# Nanobody variants against a SnoaL-like domain-containing protein

Target, a SnoaL-like domain-containing protein from Actinomycetes: MTQSNDTLFREFVEAFNTKDADRLAPYLHPDVVFHAYGDERVRGLDAVLDVWRGVFGTFAEIRFATVHQAVDGDVVIAEQVHGLGLPGRPVASVMNMAIYEIRDGRIAAWRDYTNPQYASTLVSG

Starting nanobody: QLQLVESGGGLVQAGGSMRLSCAASRNIIIFAMGWHRQAPGKQRELVAKINGDRIYYADSVKGRFTISRDNTKNTVYLQMNSLKVEDTAVYYCAARDVFDFRYYWGQGTQVTVSS

The predicted pose of the binder on its target:
Amino acid sequence: MTQSNDTLFREFVEAFNTKDADRLAPYLHPDVVFHAYGDERVRGLDAVLDVWRGVFGTFAEIRFATVHQAVDGDVVIAEQVHGLGLPGRPVASVMNMAIYEIRDGRIAAWRDYTNPQYASTLVSG
Amino acid sequence: QLQLVESGGGLVQAGGSMRLSCAASRNIIIFAMGWHRQAPGKQRELVAKINGDRIYYADSVKGRFTISRDNTKNTVYLQMNSLKVEDTAVYYCAARDVFDFRYYWGQGTQVTVSS
Repeated sequence: MTQSNDTLFREFVEAFNTKDADRLAPYLHPDVVFHAYGDERVRGLDAVLDVWRGVFGTFAEIRFATVHQAVDGDVVIAEQVHGLGLPGRPVASVMNMAIYEIRDGRIAAWRDYTNPQYASTLVSG
Repeated sequence: QLQLVESGGGLVQAGGSMRLSCAASRNIIIFAMGWHRQAPGKQRELVAKINGDRIYYADSVKGRFTISRDNTKNTVYLQMNSLKVEDTAVYYCAARDVFDFRYYWGQGTQVTVSS
């Protein structure tokens, strides 16, 4: 094992800043479950990548940065600021909290706790 | 909440053209917009999807259908050319929120292609 879960997650976060969903794929388990705020779940690598292609297509600017990160075995908990800019608009700073479960060196569960209405209001502002 | 209302459906002869419209009740810039269809006895299938500068078409409609959006009018369009009897279906406008990924659906509009 050549990578800690701490390092794995930091690299995953930087992949978002490339705005290329294919760069996310190496960090995600084939059976990944992405669970956005509320009860909706996106299951499987292809479906999760498709969701993030949608996000990347929507925003002209993406600047994700970790504020605090904690690792408890195979669990990563992170506070982040998600810089998101719609075309022709300033980059909004959207606060984010999420938890990630690592399996076989890849993210297998991903629960995001950012309120969608809060995020939508800030970016549309 | 987001409400979607389709219009423009009806009867058309094979080889003809038809344009569907989907009016949204609010700004659609943060939504991935799309058209799905359901033919009698079949499952609903994705026809076309537009999100920012990214567009997808099902293989069965490539080269014949064009999706577009006008964010200033909160409207999405589906231009359907070279229509086939196999295109007969109820067409649904769909939107997917980019923050919670929930789907919002219109009530559907019937497209009937006669031979």

All structures and binding effects here are computed, and only experiments could confirm them.

## 1. p.Phe101Ser

Q: Binder Phe101, in CDR3, rests against target Phe34, Ala36, Val51 and Val55. Would serine leave binding unaffected?

A: No, predicted binding drops sharply, and the starting design remains the incumbent. No reliable complex emerges, probably because small, polar serine cannot cover this hydrophobic patch.

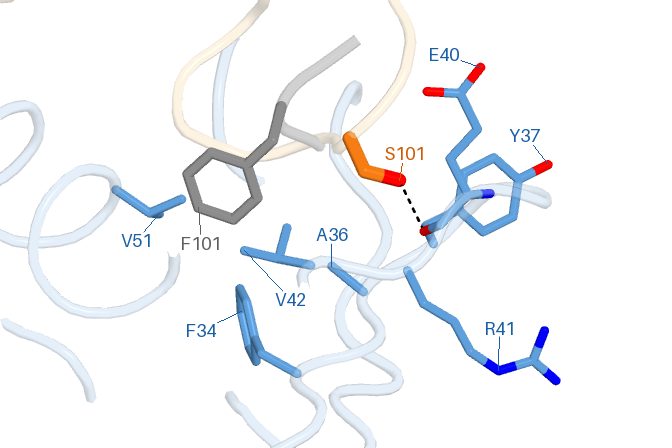
The p.Phe101Ser swap, old side chain gray and new orange, with target residues in blue, including Phe34, Ala36 and Val51. The close-ups each come from a single predicted structure, whose polar contacts are dashed; the text follows the consensus of the predictions, so the two can differ.

## 2. p.Arg96His

Q: CDR3's Arg96 only grazes target Val42 and Val51. Could histidine weaken the interaction?

A: Yes, a large loss is predicted, so arginine stays. The variant has no dependable placement, which such faint original contacts do not explain.

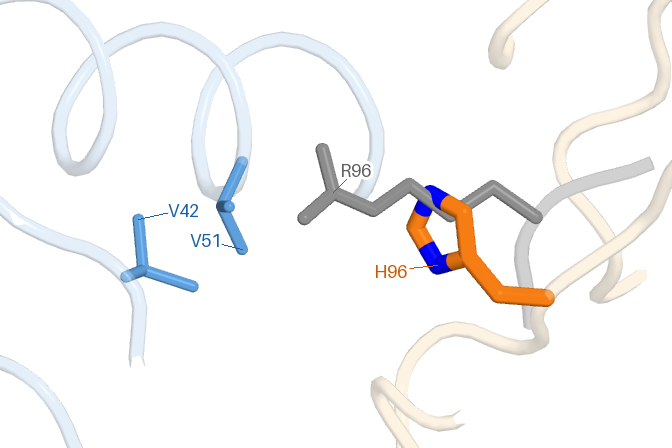
The p.Arg96His swap beside target Val42 and Val51.

## 3. p.Val98Gln

Q: CDR3's Val98 lies against target Thr58 and Phe59. Does glutamine weaken the interaction?

A: Yes, the modelled interaction weakens, and the incumbent stands. Gln98 hydrogen-bonds to target Thr58 but gives up valine's packing, apparently a poor trade. Binder Phe101 loses target Val55, while binder Arg54 leaves target Phe56 and Gly57 and nears the target's like-charged Arg53.

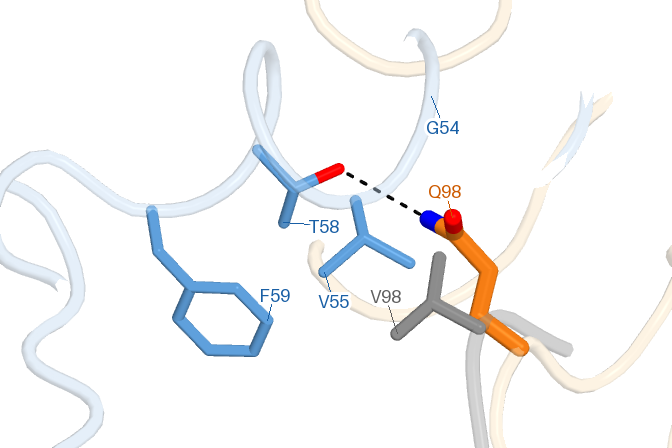
The p.Val98Gln swap with target Val55, Thr58 and Phe59.

## 4. p.Asp100Lys

Q: CDR3's Asp100 touches target Pro116. Is it true that lysine would leave binding unaffected?

A: No, computed binding falls steeply, and the swap is dropped. No convincing complex forms; lysine's length or reversed charge may be responsible.

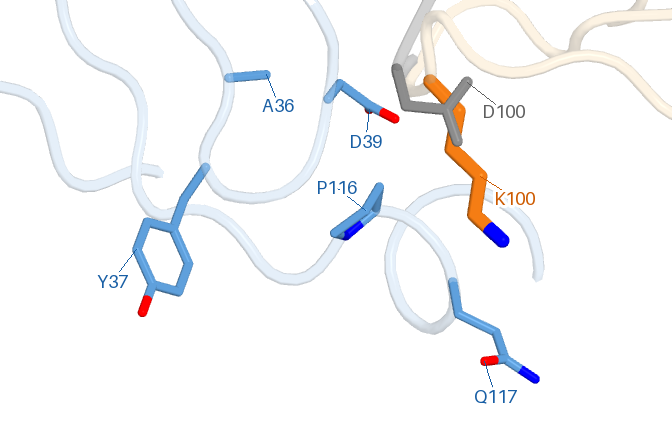
The p.Asp100Lys swap near target Tyr37, Asp39 and Pro116.

## 5. p.Asp100Trp

Q: Could replacing binder Asp100, against target Pro116, with tryptophan weaken the interaction?

A: Yes, it is predicted to weaken greatly, so aspartate stays. The binder's placement becomes uncertain, suggesting too little room for an indole ring.

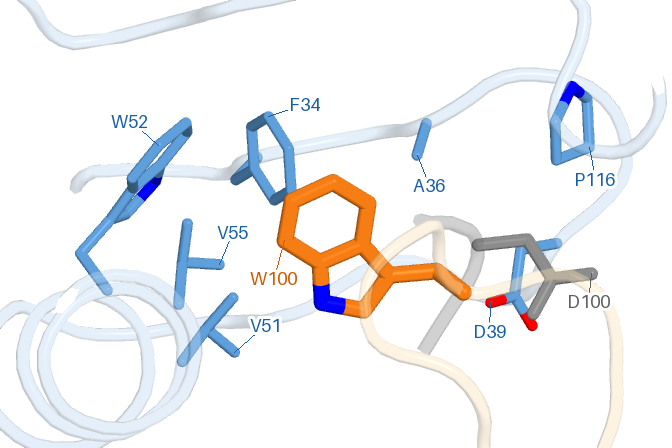
The p.Asp100Trp swap with target Phe34, Trp52 and Pro116.

## 6. p.Phe99Tyr

Q: CDR3's Phe99 nestles among target Phe59, Leu84, Pro116, Ala119, Ser120 and Val123. Does tyrosine weaken the interaction?

A: Yes, severely in the prediction, and the incumbent holds. No trustworthy arrangement results. Tyrosine adds only a hydroxyl, but burying it in this mostly nonpolar pocket is probably costly.

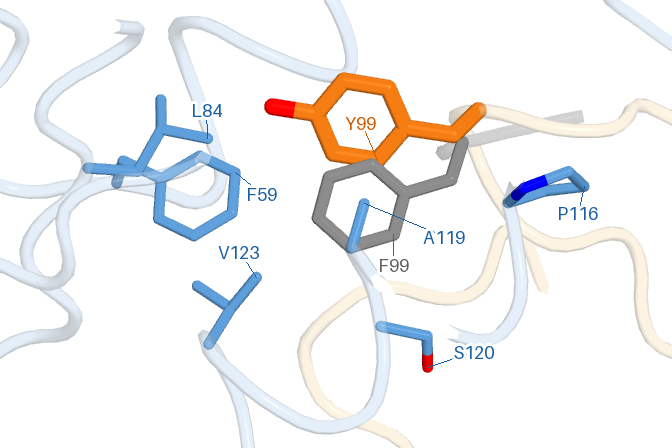
The p.Phe99Tyr swap among target Phe59, Leu84, Ala119 and Val123.

## 7. p.Arg102Lys

Q: CDR3's Arg102 leans on target Glu40. Would lysine leave binding unaffected?

A: Yes, predicted binding is essentially unchanged, and arginine is retained. Lys102 makes no steady contact, though binder Asn51 and Arg54 gain hydrogen bonds to the backbones of target Gly54 and Lys19, respectively. Keeping a positive charge near the target's acidic loop may suffice.

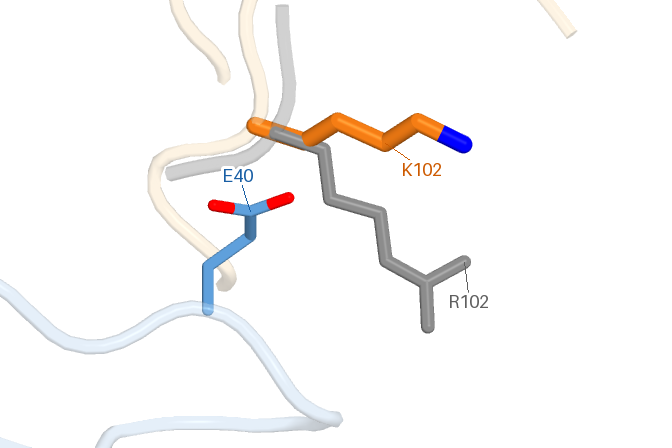
The p.Arg102Lys swap beside target Glu40.

## 8. p.Arg102Tyr

Q: Could exchanging binder Arg102, next to target Glu40, for tyrosine weaken the interaction?

A: Yes, much weaker binding is expected, and the swap is discarded. The complex cannot be modelled reliably. A rigid, neutral ring may suit the acidic loop less than a flexible cation does.

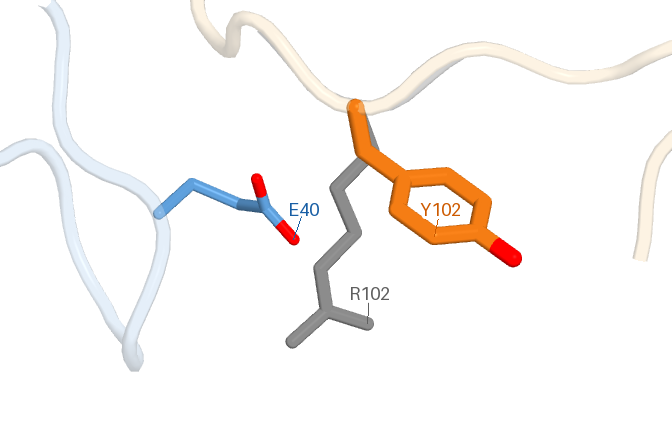
The p.Arg102Tyr variant laid onto the incumbent's pose, with target Glu40.

## 9. p.Asp100Tyr

Q: Binder Asp100 contacts target Pro116. Does tyrosine here weaken the interaction?

A: Yes, the computed interaction weakens, so the incumbent stays. Tyr100 still touches target Pro116, and binder Phe101 gains a backbone hydrogen bond to target Asp39. These contacts do not explain the loss, though bulk again seems unwelcome.

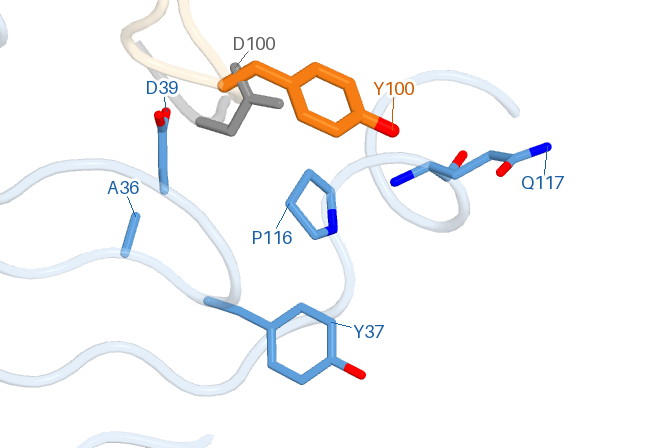
The p.Asp100Tyr swap near target Tyr37, Asp39 and Pro116.

## 10. p.Ile30Leu

Q: CDR1's Ile30 meets target Leu86. Is it true that leucine would leave binding unaffected?

A: No, predicted binding rises, and this variant becomes the incumbent. Leu30 keeps that contact and adds target Phe59, Ser120 and Val123. Moving the branch one carbon outward apparently lets it reach the hydrophobic patch around binder Phe99.

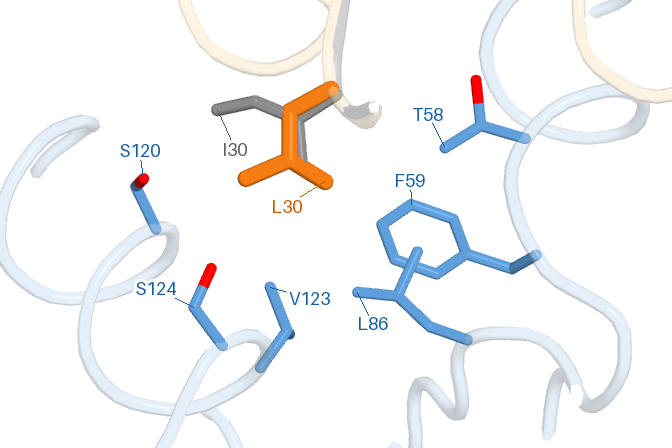
The p.Ile30Leu swap with target Phe59, Leu86, Ser120 and Val123.

## 11. p.Arg54Gln

Q: CDR2's Arg54 now hydrogen-bonds to target Lys19's backbone and lies along target Phe56 and Gly57. Could glutamine weaken the interaction?

A: Unlikely; it is predicted to stay similar, and the incumbent is kept. Gln54 touches only target Gly57, suggesting that arginine's other contacts add little overall.

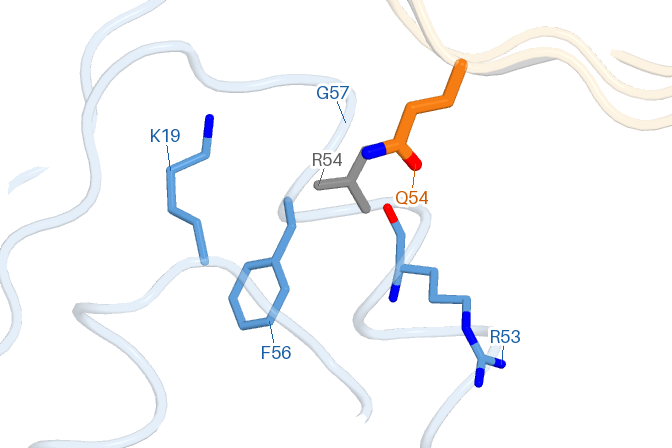
The p.Arg54Gln swap with target Lys19, Arg53, Phe56 and Gly57.

## 12. p.Phe101Leu

Q: Binder Phe101 currently covers target Phe34, Ala36 and Val51. Does leucine weaken the interaction?

A: No, the modelled interaction tightens, and the swap is carried forward. Leu101 keeps those partners and adds target Glu40. Binder Asn51 gains a hydrogen bond to target Asp50's backbone, and binder Asp53 meets target Gly57. The patch seems to need a hydrophobic group but not a ring.

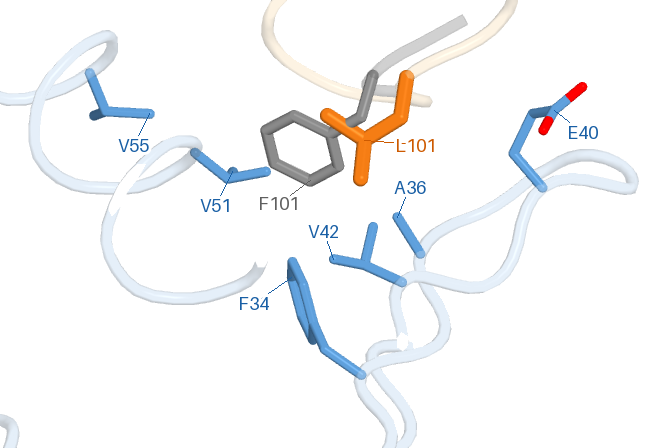
The p.Phe101Leu swap with target Phe34, Ala36, Glu40 and Val51.

## 13. p.Val98Phe

Q: Binder Val98 now only brushes target Val55 and Thr58. Would phenylalanine leave binding unaffected?

A: No, computed binding rises, giving a new incumbent. Phe98 lies across target Gly54, Val55 and Thr58, where glycine probably leaves room on the helix for a flat ring. Binder Leu101 and Arg102 pick up target Val42 and Glu40, respectively. The gain comes despite binder Arg96 losing a salt bridge to target Asp50 and binder Phe99 leaving target Phe59.

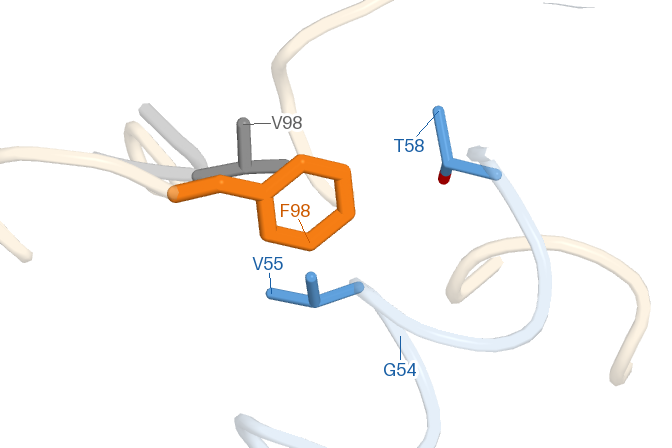
The p.Val98Phe swap against target Gly54, Val55 and Thr58.

## 14. p.Arg102Tyr

Q: In this incumbent, binder Arg102 also touches target Glu40. Could tyrosine weaken the interaction here?

A: Yes, weakening is predicted, so arginine stays. Tyr102 contacts target Asp39 and Glu40 and hydrogen-bonds to the former, which apparently cannot make up for the lost positive charge.

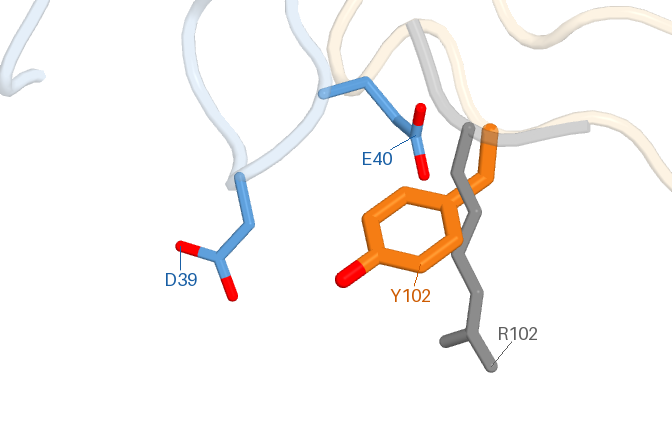
The p.Arg102Tyr swap beside target Asp39 and Glu40.

## 15. p.Gly52His

Q: CDR2's Gly52 skims target Gly54, Gly57 and Thr58. Does histidine weaken the interaction?

A: Yes, the predicted loss is large, and glycine is kept. His52 contacts target Gly57 and Thr58, hydrogen-bonding to the former's backbone. However, binder Asn51 loses a hydrogen bond to target Asp50, and binder Asp53 and Arg102 part from target Gly57 and Glu40. The added bulk may shift the binder.

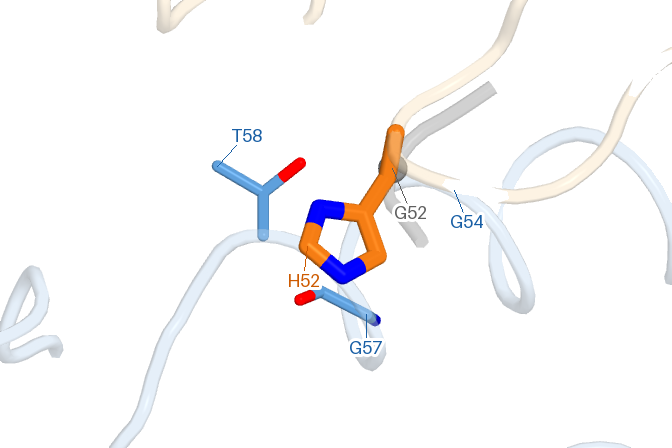
The p.Gly52His swap with target Gly54, Gly57 and Thr58.

## 16. p.Asn51His

Q: CDR2's Asn51 hydrogen-bonds to target Asp50's side chain and backbone. Is it true that histidine would leave binding unaffected?

A: No, modelled binding drops sharply, and the incumbent stands. His51 trades those bonds for packing against target Val51 and Gly54. Binder Phe98, Phe99 and Leu101 lose target Gly54, Val123 and Val51, respectively, suggesting that the ring crowds CDR3.

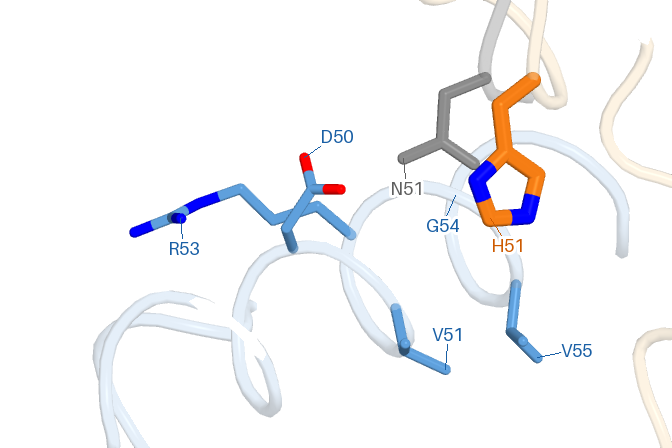
The p.Asn51His swap with target Asp50, Val51 and Gly54.

## 17. p.Asp100Asn

Q: Binder Asp100 still sits against target Pro116. Could asparagine weaken the interaction?

A: Unlikely; predicted binding stays similar, and aspartate is retained. Asn100 makes the same contact, so compact size probably matters more than negative charge.

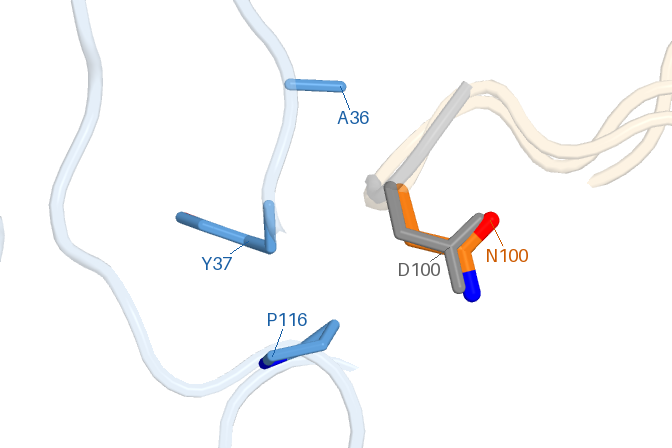
The p.Asp100Asn swap near target Ala36, Tyr37 and Pro116.

## 18. p.Asp53His

Q: CDR2's Asp53 rests on target Gly57. Does histidine weaken the interaction?

A: Yes, the computed interaction weakens, and the swap is set aside. His53 keeps that contact and adds a hydrogen bond to the glycine's backbone, but binder Arg102 loses target Glu40. The local contacts offer no clear explanation.

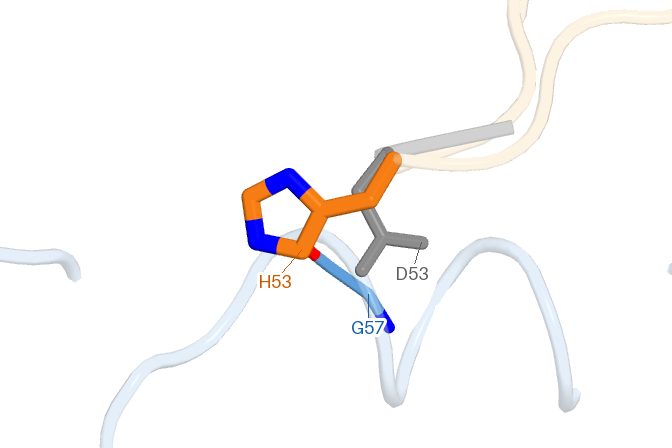
The p.Asp53His swap beside target Gly57.

## What the target wants from a binder

The best design carries p.Ile30Leu/p.Val98Phe/p.Phe101Leu and is predicted to bind far better than the start, with a confidently modelled interface.

Its sequence: QLQLVESGGGLVQAGGSMRLSCAASRNIILFAMGWHRQAPGKQRELVAKINGDRIYYADSVKGRFTISRDNTKNTVYLQMNSLKVEDTAVYYCAARDFFDLRYYWGQGTQVTVSS

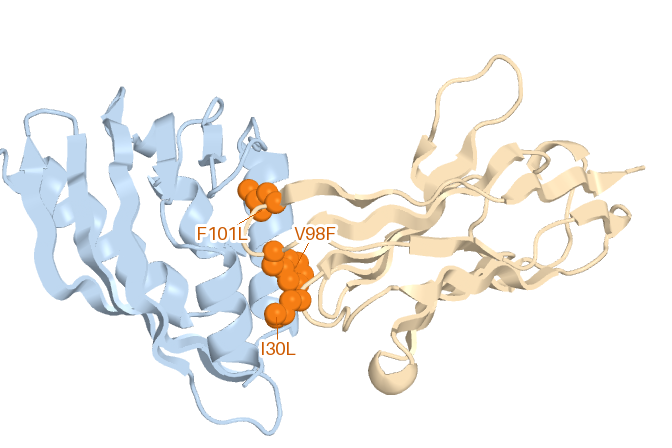
The final complex, target pale blue and binder pale orange, with side chains that differ from the start as orange spheres.

The predictions favor a closely fitted hydrophobic core. Binder Phe99 fills the pocket between target Leu84 and the helix bearing Pro116 and Val123, with binder Leu30 alongside on target Phe59 and Leu86. Binder Phe98 covers the target helix at Gly54, and binder Leu101 meets target Phe34, Ala36, Val42 and Val51.

Around that core, they favor a binder with Asn51 hydrogen-bonding to target Asp50, glycine at 52, arginine at 96, compact aspartate or asparagine at 100, and a positive side chain at 102 near target Glu40. Binder position 54 accepts arginine or glutamine.

They disfavor polar swaps in the binder's core (Gln98, Tyr99, Ser101), long or bulky residues at 100, tyrosine at 102, and histidine at 51, 52, 53 or 96. An added hydrogen bond is no reason to expect tighter binding when it costs packing or charge complementarity.